The target was a 4'-phosphopantetheinyl transferase superfamily protein from Kocuria.

Target sequence: MGAVGVVALCAEGQVGIDIEAAGSAAFVGFDDVALHPAEHCTTDEERTRLWVRKEAILKAHGTGLVTDPRELRLDDDGTVLEGPPATVIDLDMGPGWTCAVAVTPPGPIKTVLV

Starting antibody Fv, with the heavy (H:) and light (L:) chains each numbered sequentially: VH: QVQLVQSGAEVKKPGASVKVSCKASGYTLTSLNIHWVRQAPGQGLEYMGWINFTSGRTNYAQKFQGRVTMTRDTSISTVYMEVRRLRSDDTAVYYCATLQDYSSVWGQGTLVTVSS VL: DIVMTQSPSSLSASVGDRVTITCRASQNINIHLHWYQHEPGKAPKLLIYAASNLQGGVTSRFSGSGSGTDFTLTISTLQPEDFATYYCLQYYESPRTFGGGTKVDIK

Here is the predicted structure of the unmutated complex.
Amino acid sequence: MGAVGVVALCAEGQVGIDIEAAGSAAFVGFDDVALHPAEHCTTDEERTRLWVRKEAILKAHGTGLVTDPRELRLDDDGTVLEGPPATVIDLDMGPGWTCAVAVTPPGPIKTVLV
Amino acid sequence: QVQLVQSGAEVKKPGASVKVSCKASGYTLTSLNIHWVRQAPGQGLEYMGWINFTSGRTNYAQKFQGRVTMTRDTSISTVYMEVRRLRSDDTAVYYCATLQDYSSVWGQGTLVTVSS
Amino acid sequence: DIVMTQSPSSLSASVGDRVTITCRASQNINIHLHWYQHEPGKAPKLLIYAASNLQGGVTSRFSGSGSGTDFTLTISTLQPEDFATYYCLQYYESPRTFGGGTKVDIK
């Protein structure tokens, strides 16, 4: 399963990355375990995108900051509105994949296609 | 890195429709939301809504729900914003933009004039 | 919708003046506010993101402060190129909303 690899580097701060099969967050009860009360998802693609963004952010912060994804609140662009601050962007890895990279502290992320 | 280039000015009569294009160029991630903002003469900036480039999902501010339709053509990296049943108070410069924390890229603006 | 009340709506100032512009949000928006400069005939330009962070390429004469409901944009020493209209934008809740703008004119 890994037709494409992604490497994230950060000169200062911490980085996290996550990738999932498109739509793979499609189980009953996802909203109850993953969504902040102010977040809304209507499709499996939206759920997977939100999940992947949150996982990238949690990985960037590591252990000891946020362990419950419901404590993070993201807007539709992936901006962290509540929870530990980070910048997250989506990466296009092809039609079968949902991928995001996050950095802490918040700041611009540059991508390079190799 | 992302650049947004909009279609040219339009003059329309009341009751007509207008469709403004916004082409993304440079290195772009296909999951970007493209936001639309307008400014009528003598007025402030007014937020209209967004379209997700990859999925085509849209979100419209309540004032524009029902009259505005946003679409995209991924093959040419372009989003479109259409306003139907134009009125004179729809005269404005319309902008497409990315509105992220650390970055904000705006199109050059498209003047739409609605006059009888 | 979150209402952003921006003050003053306009002001006249001389080159060299210190200028202060405020926005008040109708509810707590934490730090989720941007400041934009808008010159006639040009696209809006991001000056300050997340209340206090200077955008790259923006002169350090601009600074932002505040959190919660009260926010301030400061121009320390006004220059001829700073005569424009300034807007705050909240992005804490949908829909995003702009303040009414502050037009800065030469005295």
């Amino acid at each position: 399963m890994g037709a494409v690899g992604v490497v994230a580097l950060c000169a200062e701060g911490q980085v996290g990355i996550d990738i999932e099969a498109a739509g793979s967050a499609a189980f009953v009860g996802f909203d109850d375990v993953a969504l902040h009360p102010a977040e809304h998802c209507t499709t499996d693609e939206e759920r997977t995108r939100l999940w992947v963004r949150k996982e990238a952010i949690l990985k960037a912060h590591g252990t000891g900051l946020v362990t419950d994804p419901r404590e993070l609140r993201l807007d539709d662009d992936g901006t962290v509105l509540e929870g530990p601050p980070a910048t997250v962007i989506d990466l296009d890895m092809g039609p079968g994949w949902t991928c995001a990279v996050a950095v802490t502290p918040p700041g611009p992320i540059k991508t390079v296609l190799v | 890195q992302v650049q947004l280039v909009q279609s040219g000015a339009e003059v329309k009569k009341p009751g007509a429709s207008v469709k403004v294009s916004c082409k993304a160029s440079g290195y772009t991630l296909t999951s970007l939301n493209i936001h639309w903002v307008r400014q009528a003469p003598g007025q402030g900036l007014e937020y209209m809504g967004w379209i997700n480039f990859t999925s085509g999902r849209t979100n419209y501010a309540q004032k524009f729900q029902g009259r505005v339709t946003m679409t995209r053509d991924t093959s040419i990296s372009t989003v479109y914003m259409e306003v139907r049943r134009l009125r004179s108070d729809d005269t404005a410069v319309y902008y497409c933009a990315t509105l992220q924390d650390y970055s904000s890229v705006w199109g050059q603006g498209t003047l739409v004039t609605v006059s009888s | 919708d979150i209402v952003m009340t921006q003050s003053p709506s306009s002001l006249s100032a001389s080159v060299g003046d210190r200028v202060t512009i405020t926005c008040r949000a109708s509810q707590n928006i934490n730090i989720h506010l941007h400041w934009y400069q808008h010159e006639p005939g040009k696209a809006p330009k991001l000056l300050i993101y997340a209340a206090s962070n200077l955008q790259g390429g923006v002169t350090s004469r601009f600074s932002g402060s505040g959190s919660g409901t009260d926010f301030t944009l400061t121009i320390s020493t006004l220059q001829p190129e700073d005569f424009a209209t300034y807007y705050c934008l909240q992005y804490y809740e949908s829909p995003r909303t702009f303040g009414g703008g502050t037009k800065v004119d030469i005295k």

All structures and outcomes described here were computed, not measured.

The H:Thr30Val + H:Arg57Tyr variant showed poorer predicted binding than its parent, the starting Fv. H:Thr30 in CDR-H1 had rested against target Asp92, and H:Arg57 in CDR-H2 had formed a salt bridge with target Glu46, on a helix. Tyrosine cannot supply that charge, but the variant could not be placed reliably, and neither mutation was tested alone.

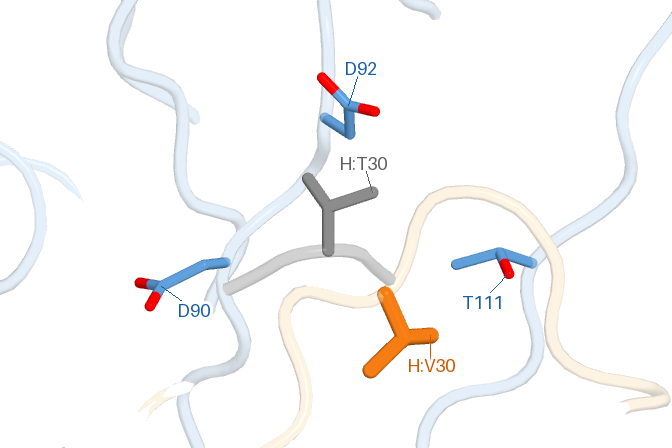
H:Thr30Val overlaid on the parent's pose near target Asp90, Asp92 and Thr111, with the old side chain gray, the new one orange and target residues blue. Dashes in these pictures mark polar contacts in a single prediction; a bond that most other predictions lack is treated as absent in the text.

Against the target, the H:Thr30Ala + L:Arg96Asn form was predicted to perform worse than the parent. L:Arg96 in CDR-L3 had paired with target Asp75 and Asp77. The new binding mode was uncertain, but leaving these carboxylates without their positive partner was a plausible cost.

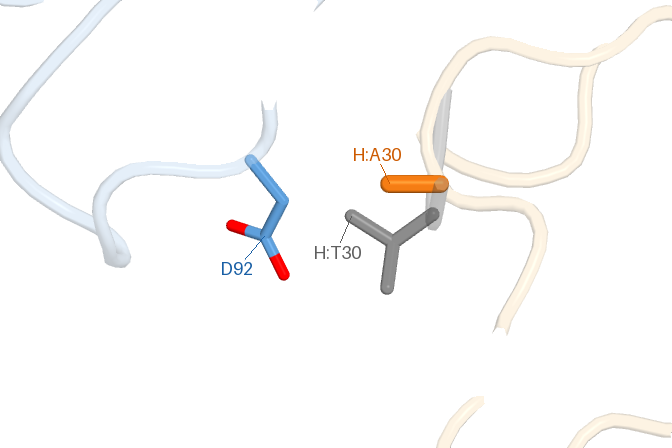
H:Thr30Ala overlaid on the parent's pose beside target Asp92.

Carrying H:Asn33Asp + H:Gln100Met + L:Tyr92Asp, the binder formed a far weaker predicted interaction. H:Asn33 had hydrogen-bonded to target Asp77 and the Asp76 backbone, whereas H:Gln100 only grazed target Ile89. L:Tyr92 had contacted target Arg73, Leu81 and Glu82. No dependable pose emerged, though both new aspartates risked repulsion from nearby target acids.

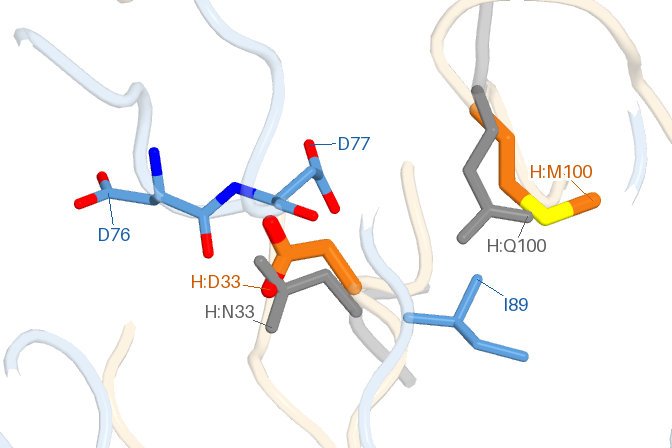
H:Asn33Asp and H:Gln100Met overlaid on the parent's pose near target Asp76, Asp77 and Ile89.

Introduced alone into the parent, H:Asn33Tyr produced a loss in predicted binding. The new contacts were unresolved, but a bulky ring probably could not reproduce the small amide's hydrogen bonds to the target's Asp76–Asp77 loop.

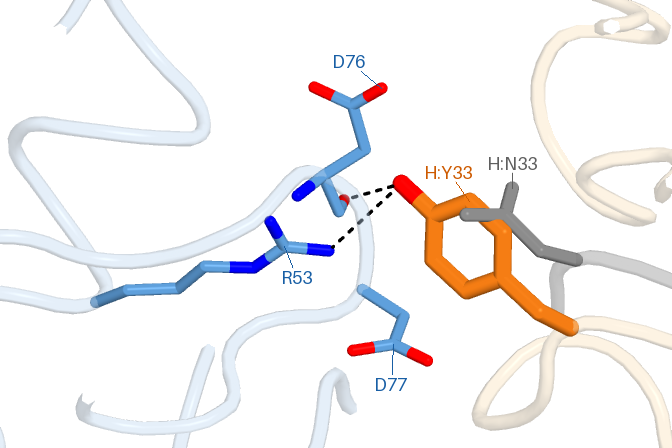
H:Asn33Tyr with target Arg53, Asp76 and Asp77.

The H:Leu29Arg + H:Asn33Val + L:Tyr92Asn mutations reduced predicted affinity. They put a charge where H:Leu29 had met the hydrophobic target residues Ile89 and Leu91, removed the H:Asn33 amide, and took away the ring lying against target Leu81. Without a trustworthy pose or separate tests, the cost could not be apportioned.

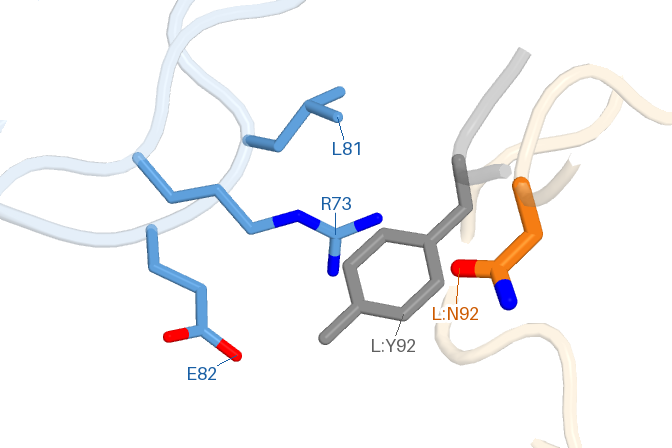
L:Tyr92Asn with target Arg73, Leu81 and Glu82.

For H:Asn33Lys, the prediction was a setback. Lysine might have seemed suited to an acidic loop, yet the model found no convincing placement. Asparagine's size and hydrogen-bond geometry apparently mattered more here than complementary charge.

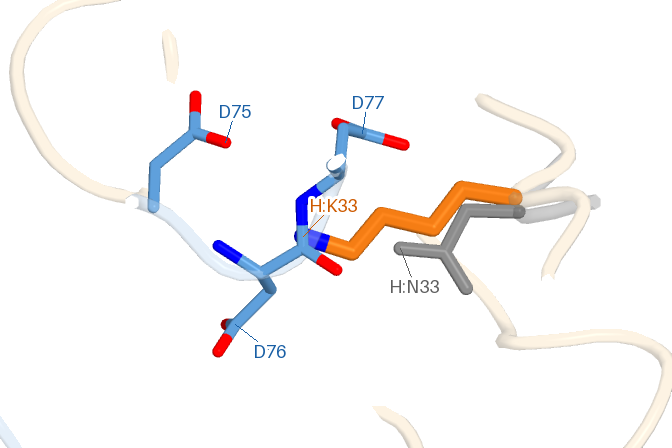
H:Asn33Lys overlaid on the parent's pose near target Asp75, Asp76 and Asp77.

The L:Glu93Asp + L:Arg96Met variant showed much poorer predicted binding and no settled pose. L:Glu93 had only brushed target Arg73, so the likelier cause was the loss of the L:Arg96 salt bridges. Methionine offers length but no charge.

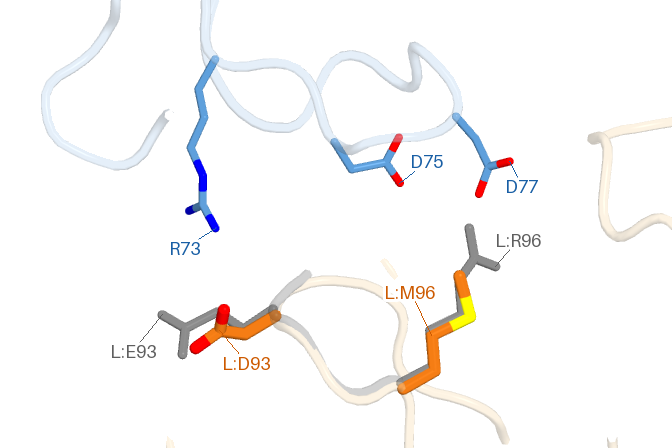
L:Arg96Met and L:Glu93Asp overlaid on the parent's pose near target Arg73, Asp75 and Asp77.

The H:Leu29Ile + H:Asp101Tyr form performed worse than the parent in the model. Isoleucine changed the branching beside target Ile89 and Leu91, while tyrosine enlarged a CDR-H3 residue that had scarcely reached target Thr79. The variant's pose was uncertain, and the old contacts did not explain the loss.

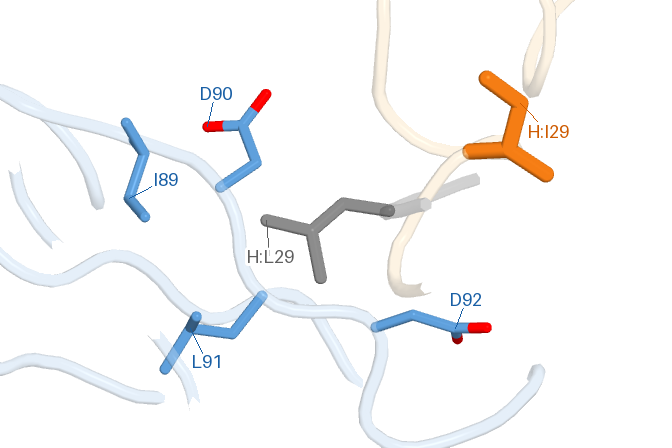
H:Leu29Ile overlaid on the parent's pose near target Ile89, Asp90, Leu91 and Asp92.

With L:Arg96Tyr, the binder's predicted interaction was weaker than the parent's. Although the new contacts could not be established, this single mutation showed that the position mattered in itself. Like asparagine and methionine, tyrosine lacked the charge to pair with target Asp75 and Asp77.

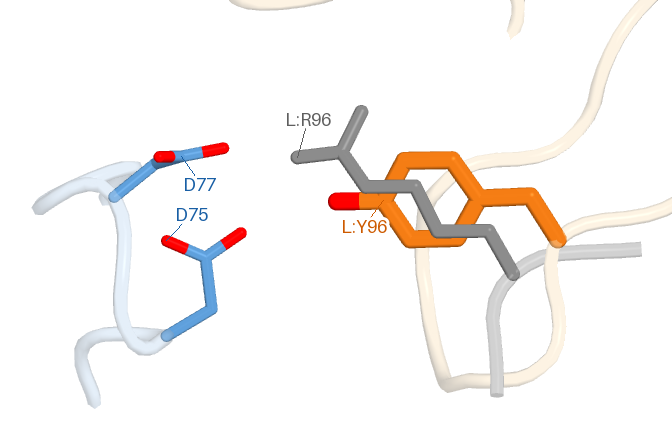
L:Arg96Tyr with target Asp75 and Asp77.

Introduced into the parent, H:Gln100Arg produced a gain in predicted binding. Where glutamine had merely skimmed target Ile89, arginine hydrogen-bonded to the backbones of target Asp77 and Val88, and neighbouring H:Asp101 settled against target Thr79. The longer side chain, rich in donors, seemed to reach carbonyls that glutamine had left unused. This design became the parent.

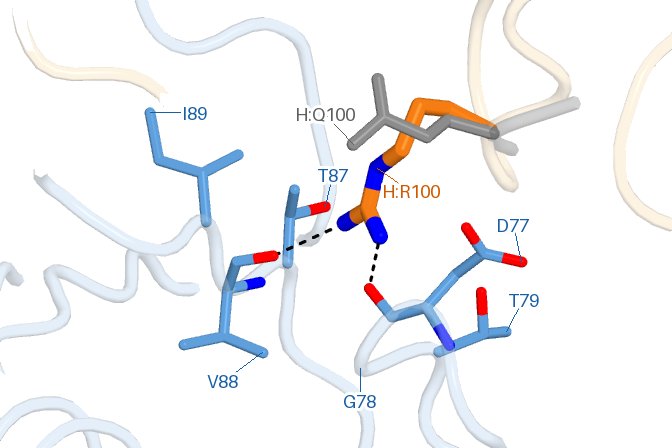
H:Gln100Arg with target Asp77, Thr79, Val88, Ile89 and their neighbours.

The H:Arg57Ile + H:Asp101Gly + L:Tyr92Phe mutations lowered predicted affinity. H:Ile57 still touched target Glu46 but could not form a salt bridge, and H:Gly101 gave up target Thr79. L:Phe92 kept its backbone hydrogen bond to target Arg73 and leaned on that residue, but lost Leu81 and the hydrogen bond to Glu82. L:Glu93 also lost a salt bridge to target Arg73. These losses evidently outweighed new contacts from H:Trp50 and H:Arg100 to the acidic loop.

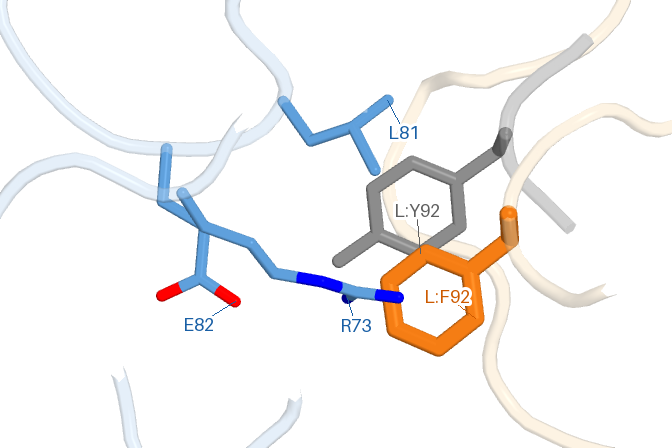
L:Tyr92Phe with target Arg73, Leu81 and Glu82.

For L:Tyr91Phe + L:Arg96Gly, the computed result was a large setback, with no reliable pose. Phenylalanine retained the ring that had lain against target Thr79 and Leu81, whereas glycine removed the partner of target Asp75 and Asp77 entirely. The latter was the more likely cause.

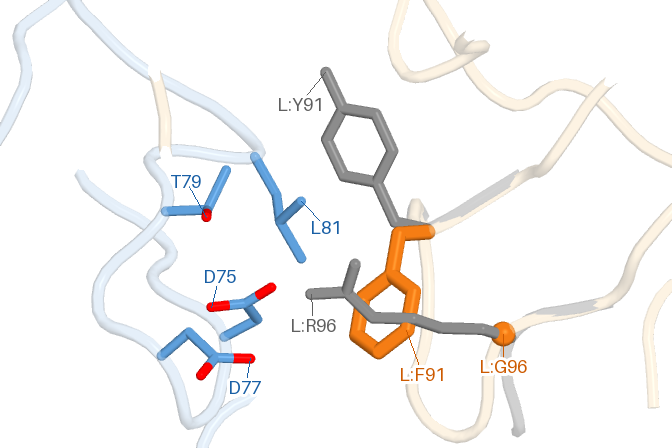
L:Tyr91Phe and L:Arg96Gly overlaid on the parent's pose near target Asp75, Asp77, Thr79 and Leu81.

The H:Thr30Ile + H:Tyr102Phe + L:Ser94Arg variant showed much better predicted binding. L:Ser94 had made no lasting contact, but arginine formed a salt bridge with target Asp76. H:Phe102 moved from target Thr87 and Pro108 onto the Pro106–Gly107–Pro108 loop, a surface suited to a nonpolar ring. H:Ile30 made only glancing contacts with target Ile89, Asp90 and Thr111. Elsewhere, H:Trp50 gained a hydrogen bond to target Asp76, while packing against target Thr79 loosened. The individual contributions were not separated, and all three mutations entered the new parent.

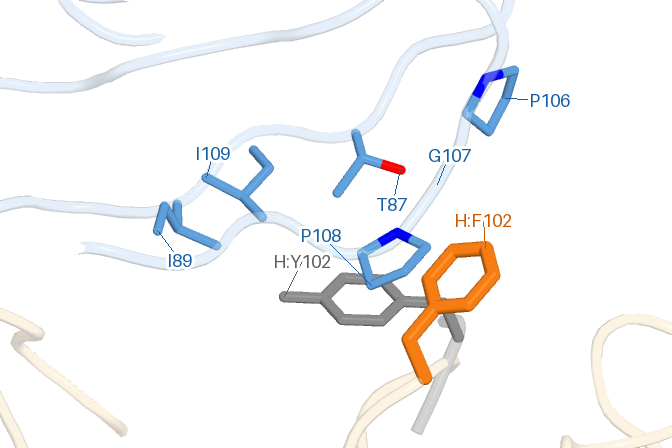
H:Tyr102Phe with target Thr87, Ile89, Pro106, Gly107, Pro108 and Ile109.

The L:Arg94Val form was predicted to perform far worse than this parent. The salt bridge to target Asp76 vanished and the pose shifted. H:Thr28, H:Leu29 and H:Ser31 lost backbone hydrogen bonds to target Thr111, Asp92 and Asp90, respectively, and new polar contacts from H:Ser31 and H:Arg100 did not compensate. L:Arg94 thus appeared to help hold the whole Fv in register.

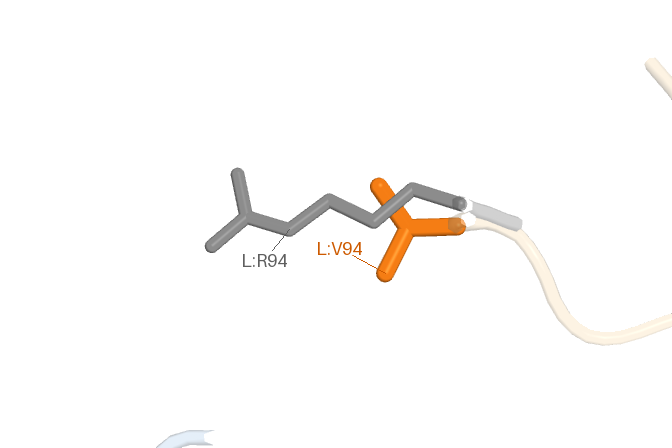
L:Arg94Val with the parent overlaid on the new pose, where no target residue lies close enough to be drawn.

Carrying H:Asn52Arg + H:Asp101Glu, the binder formed a predicted interaction that roughly matched the parent's. H:Asn52 had lacked a steady partner. Arginine reached target Arg49 and formed a salt bridge with Asp90, but nearby positive charge on target Arg49 and Arg53 may have cancelled the benefit. H:Glu101, like aspartate, hardly met target Thr79. The parent was retained.

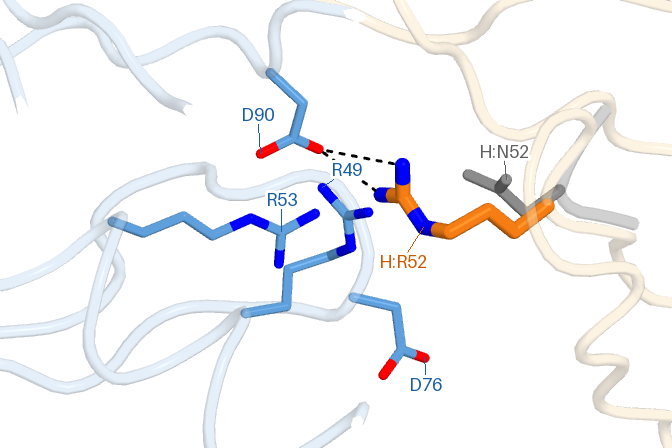
H:Asn52Arg with target Arg49, Arg53, Asp76 and Asp90.

Introduced together, H:Arg100Ser + L:Tyr92Arg + L:Arg96Leu produced a large loss in predicted binding. They removed the side chains that bonded to the target's Asp77 and Val88 backbones and its Asp75 and Asp77 carboxylates, and put a positive charge near target Arg73. No credible pose remained, and any of these changes could have contributed.

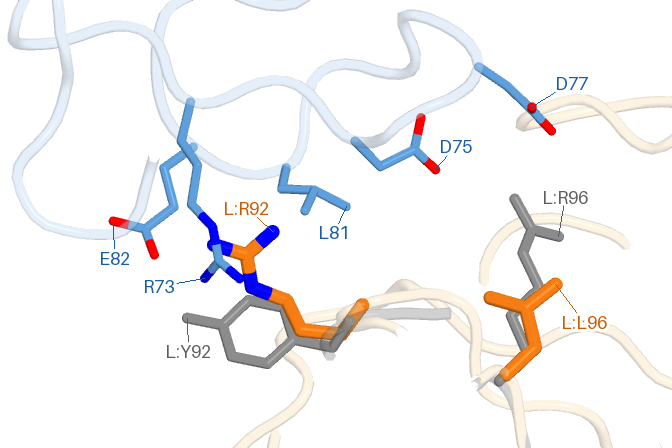
L:Tyr92Arg and L:Arg96Leu overlaid on the parent's pose near target Arg73, Asp75, Asp77, Leu81 and Glu82.

The H:Asn52Arg + L:Arg96Lys mutations enhanced predicted affinity. Unlike the uncharged replacements, L:Lys96 preserved the salt bridges to target Asp75 and Asp77. H:Arg52 again lay against target Arg49, close to like charges, but this time hydrogen-bonded to the Asp76 backbone. H:Ile30 also nestled against target Ile89 and Thr111. Since H:Asn52Arg had been neutral with a different companion, the gain may have come from lysine or from the combination. Both were carried forward.

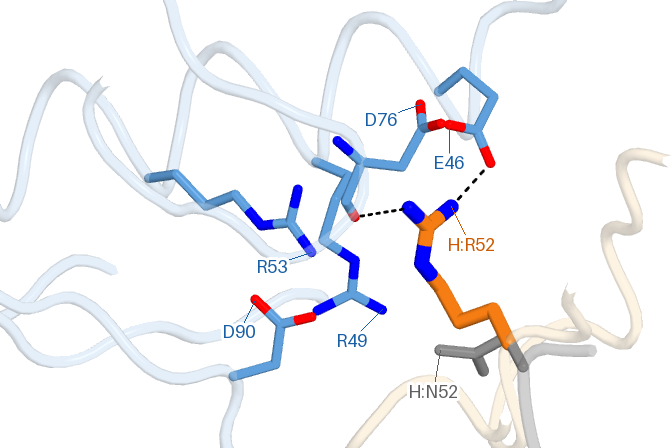
H:Asn52Arg with target Glu46, Arg49, Arg53, Asp76 and Asp90.

For H:Arg52Tyr, the prediction was a neutral change. Tyrosine kept contact with target Arg49, avoided the like charges, and traded the Asp76 backbone hydrogen bond for one to Asp90. H:Ser31 and H:Asn33 lost packing against target Asp90 and Asp77. The position apparently did not require a positive charge, and the parent was kept.

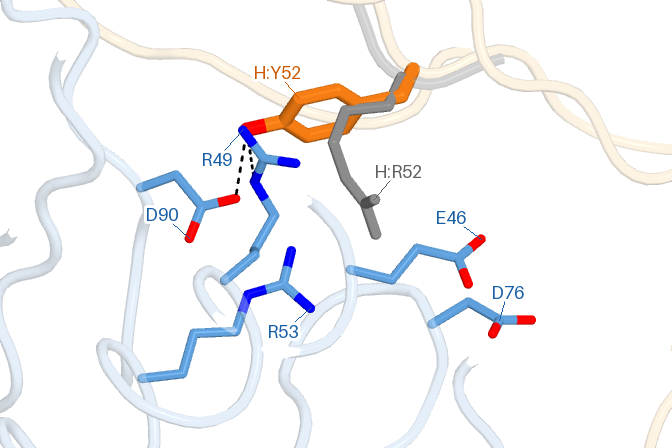
H:Arg52Tyr with target Glu46, Arg49, Arg53, Asp76 and Asp90.

The best design overall carried H:Thr30Ile + H:Asn52Arg + H:Gln100Arg + H:Tyr102Phe + L:Ser94Arg + L:Arg96Lys. It had a confidently modelled interface and far better predicted binding than the starting Fv.

Final sequence: VH: QVQLVQSGAEVKKPGASVKVSCKASGYTLISLNIHWVRQAPGQGLEYMGWIRFTSGRTNYAQKFQGRVTMTRDTSISTVYMEVRRLRSDDTAVYYCATLRDFSSVWGQGTLVTVSS VL: DIVMTQSPSSLSASVGDRVTITCRASQNINIHLHWYQHEPGKAPKLLIYAASNLQGGVTSRFSGSGSGTDFTLTISTLQPEDFATYYCLQYYERPKTFGGGTKVDIK

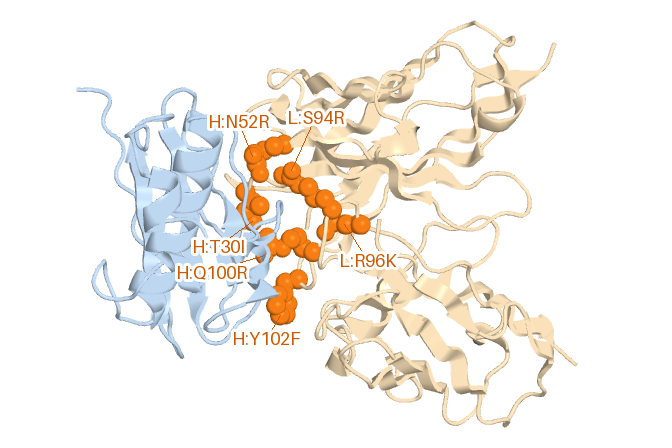
The final complex, with the target pale blue, the binder pale orange and side chains that differ from the start as orange spheres.

Above all, the predictions favored a binder that surrounded the target's Asp75–Asp77 stretch with positive charges and hydrogen-bond donors. This meant lysine or arginine at L:96, arginine at L:94, and arginine at H:100 to reach the target backbone, supported by H:Asn33, H:His35 and H:Trp50.

Around this core, the favored design kept CDR-H1 backbone bonds to target Asp90, Asp92 and Thr111, with hydrophobic side chains at H:29 and H:30. It placed phenylalanine at H:102 against target Pro106–Pro108, tyrosine at L:91 against Leu81, and tyrosine at L:92 beside Arg73 and Glu82, although these choices were never tested singly. H:52 accepted either arginine or tyrosine.

The clearest changes to avoid were removing the positive charge at L:94 or L:96 and replacing H:Asn33, even with lysine. Designs that replaced H:Leu29, H:Arg57 or L:Tyr92 also fared worse in the predictions, but always alongside other mutations.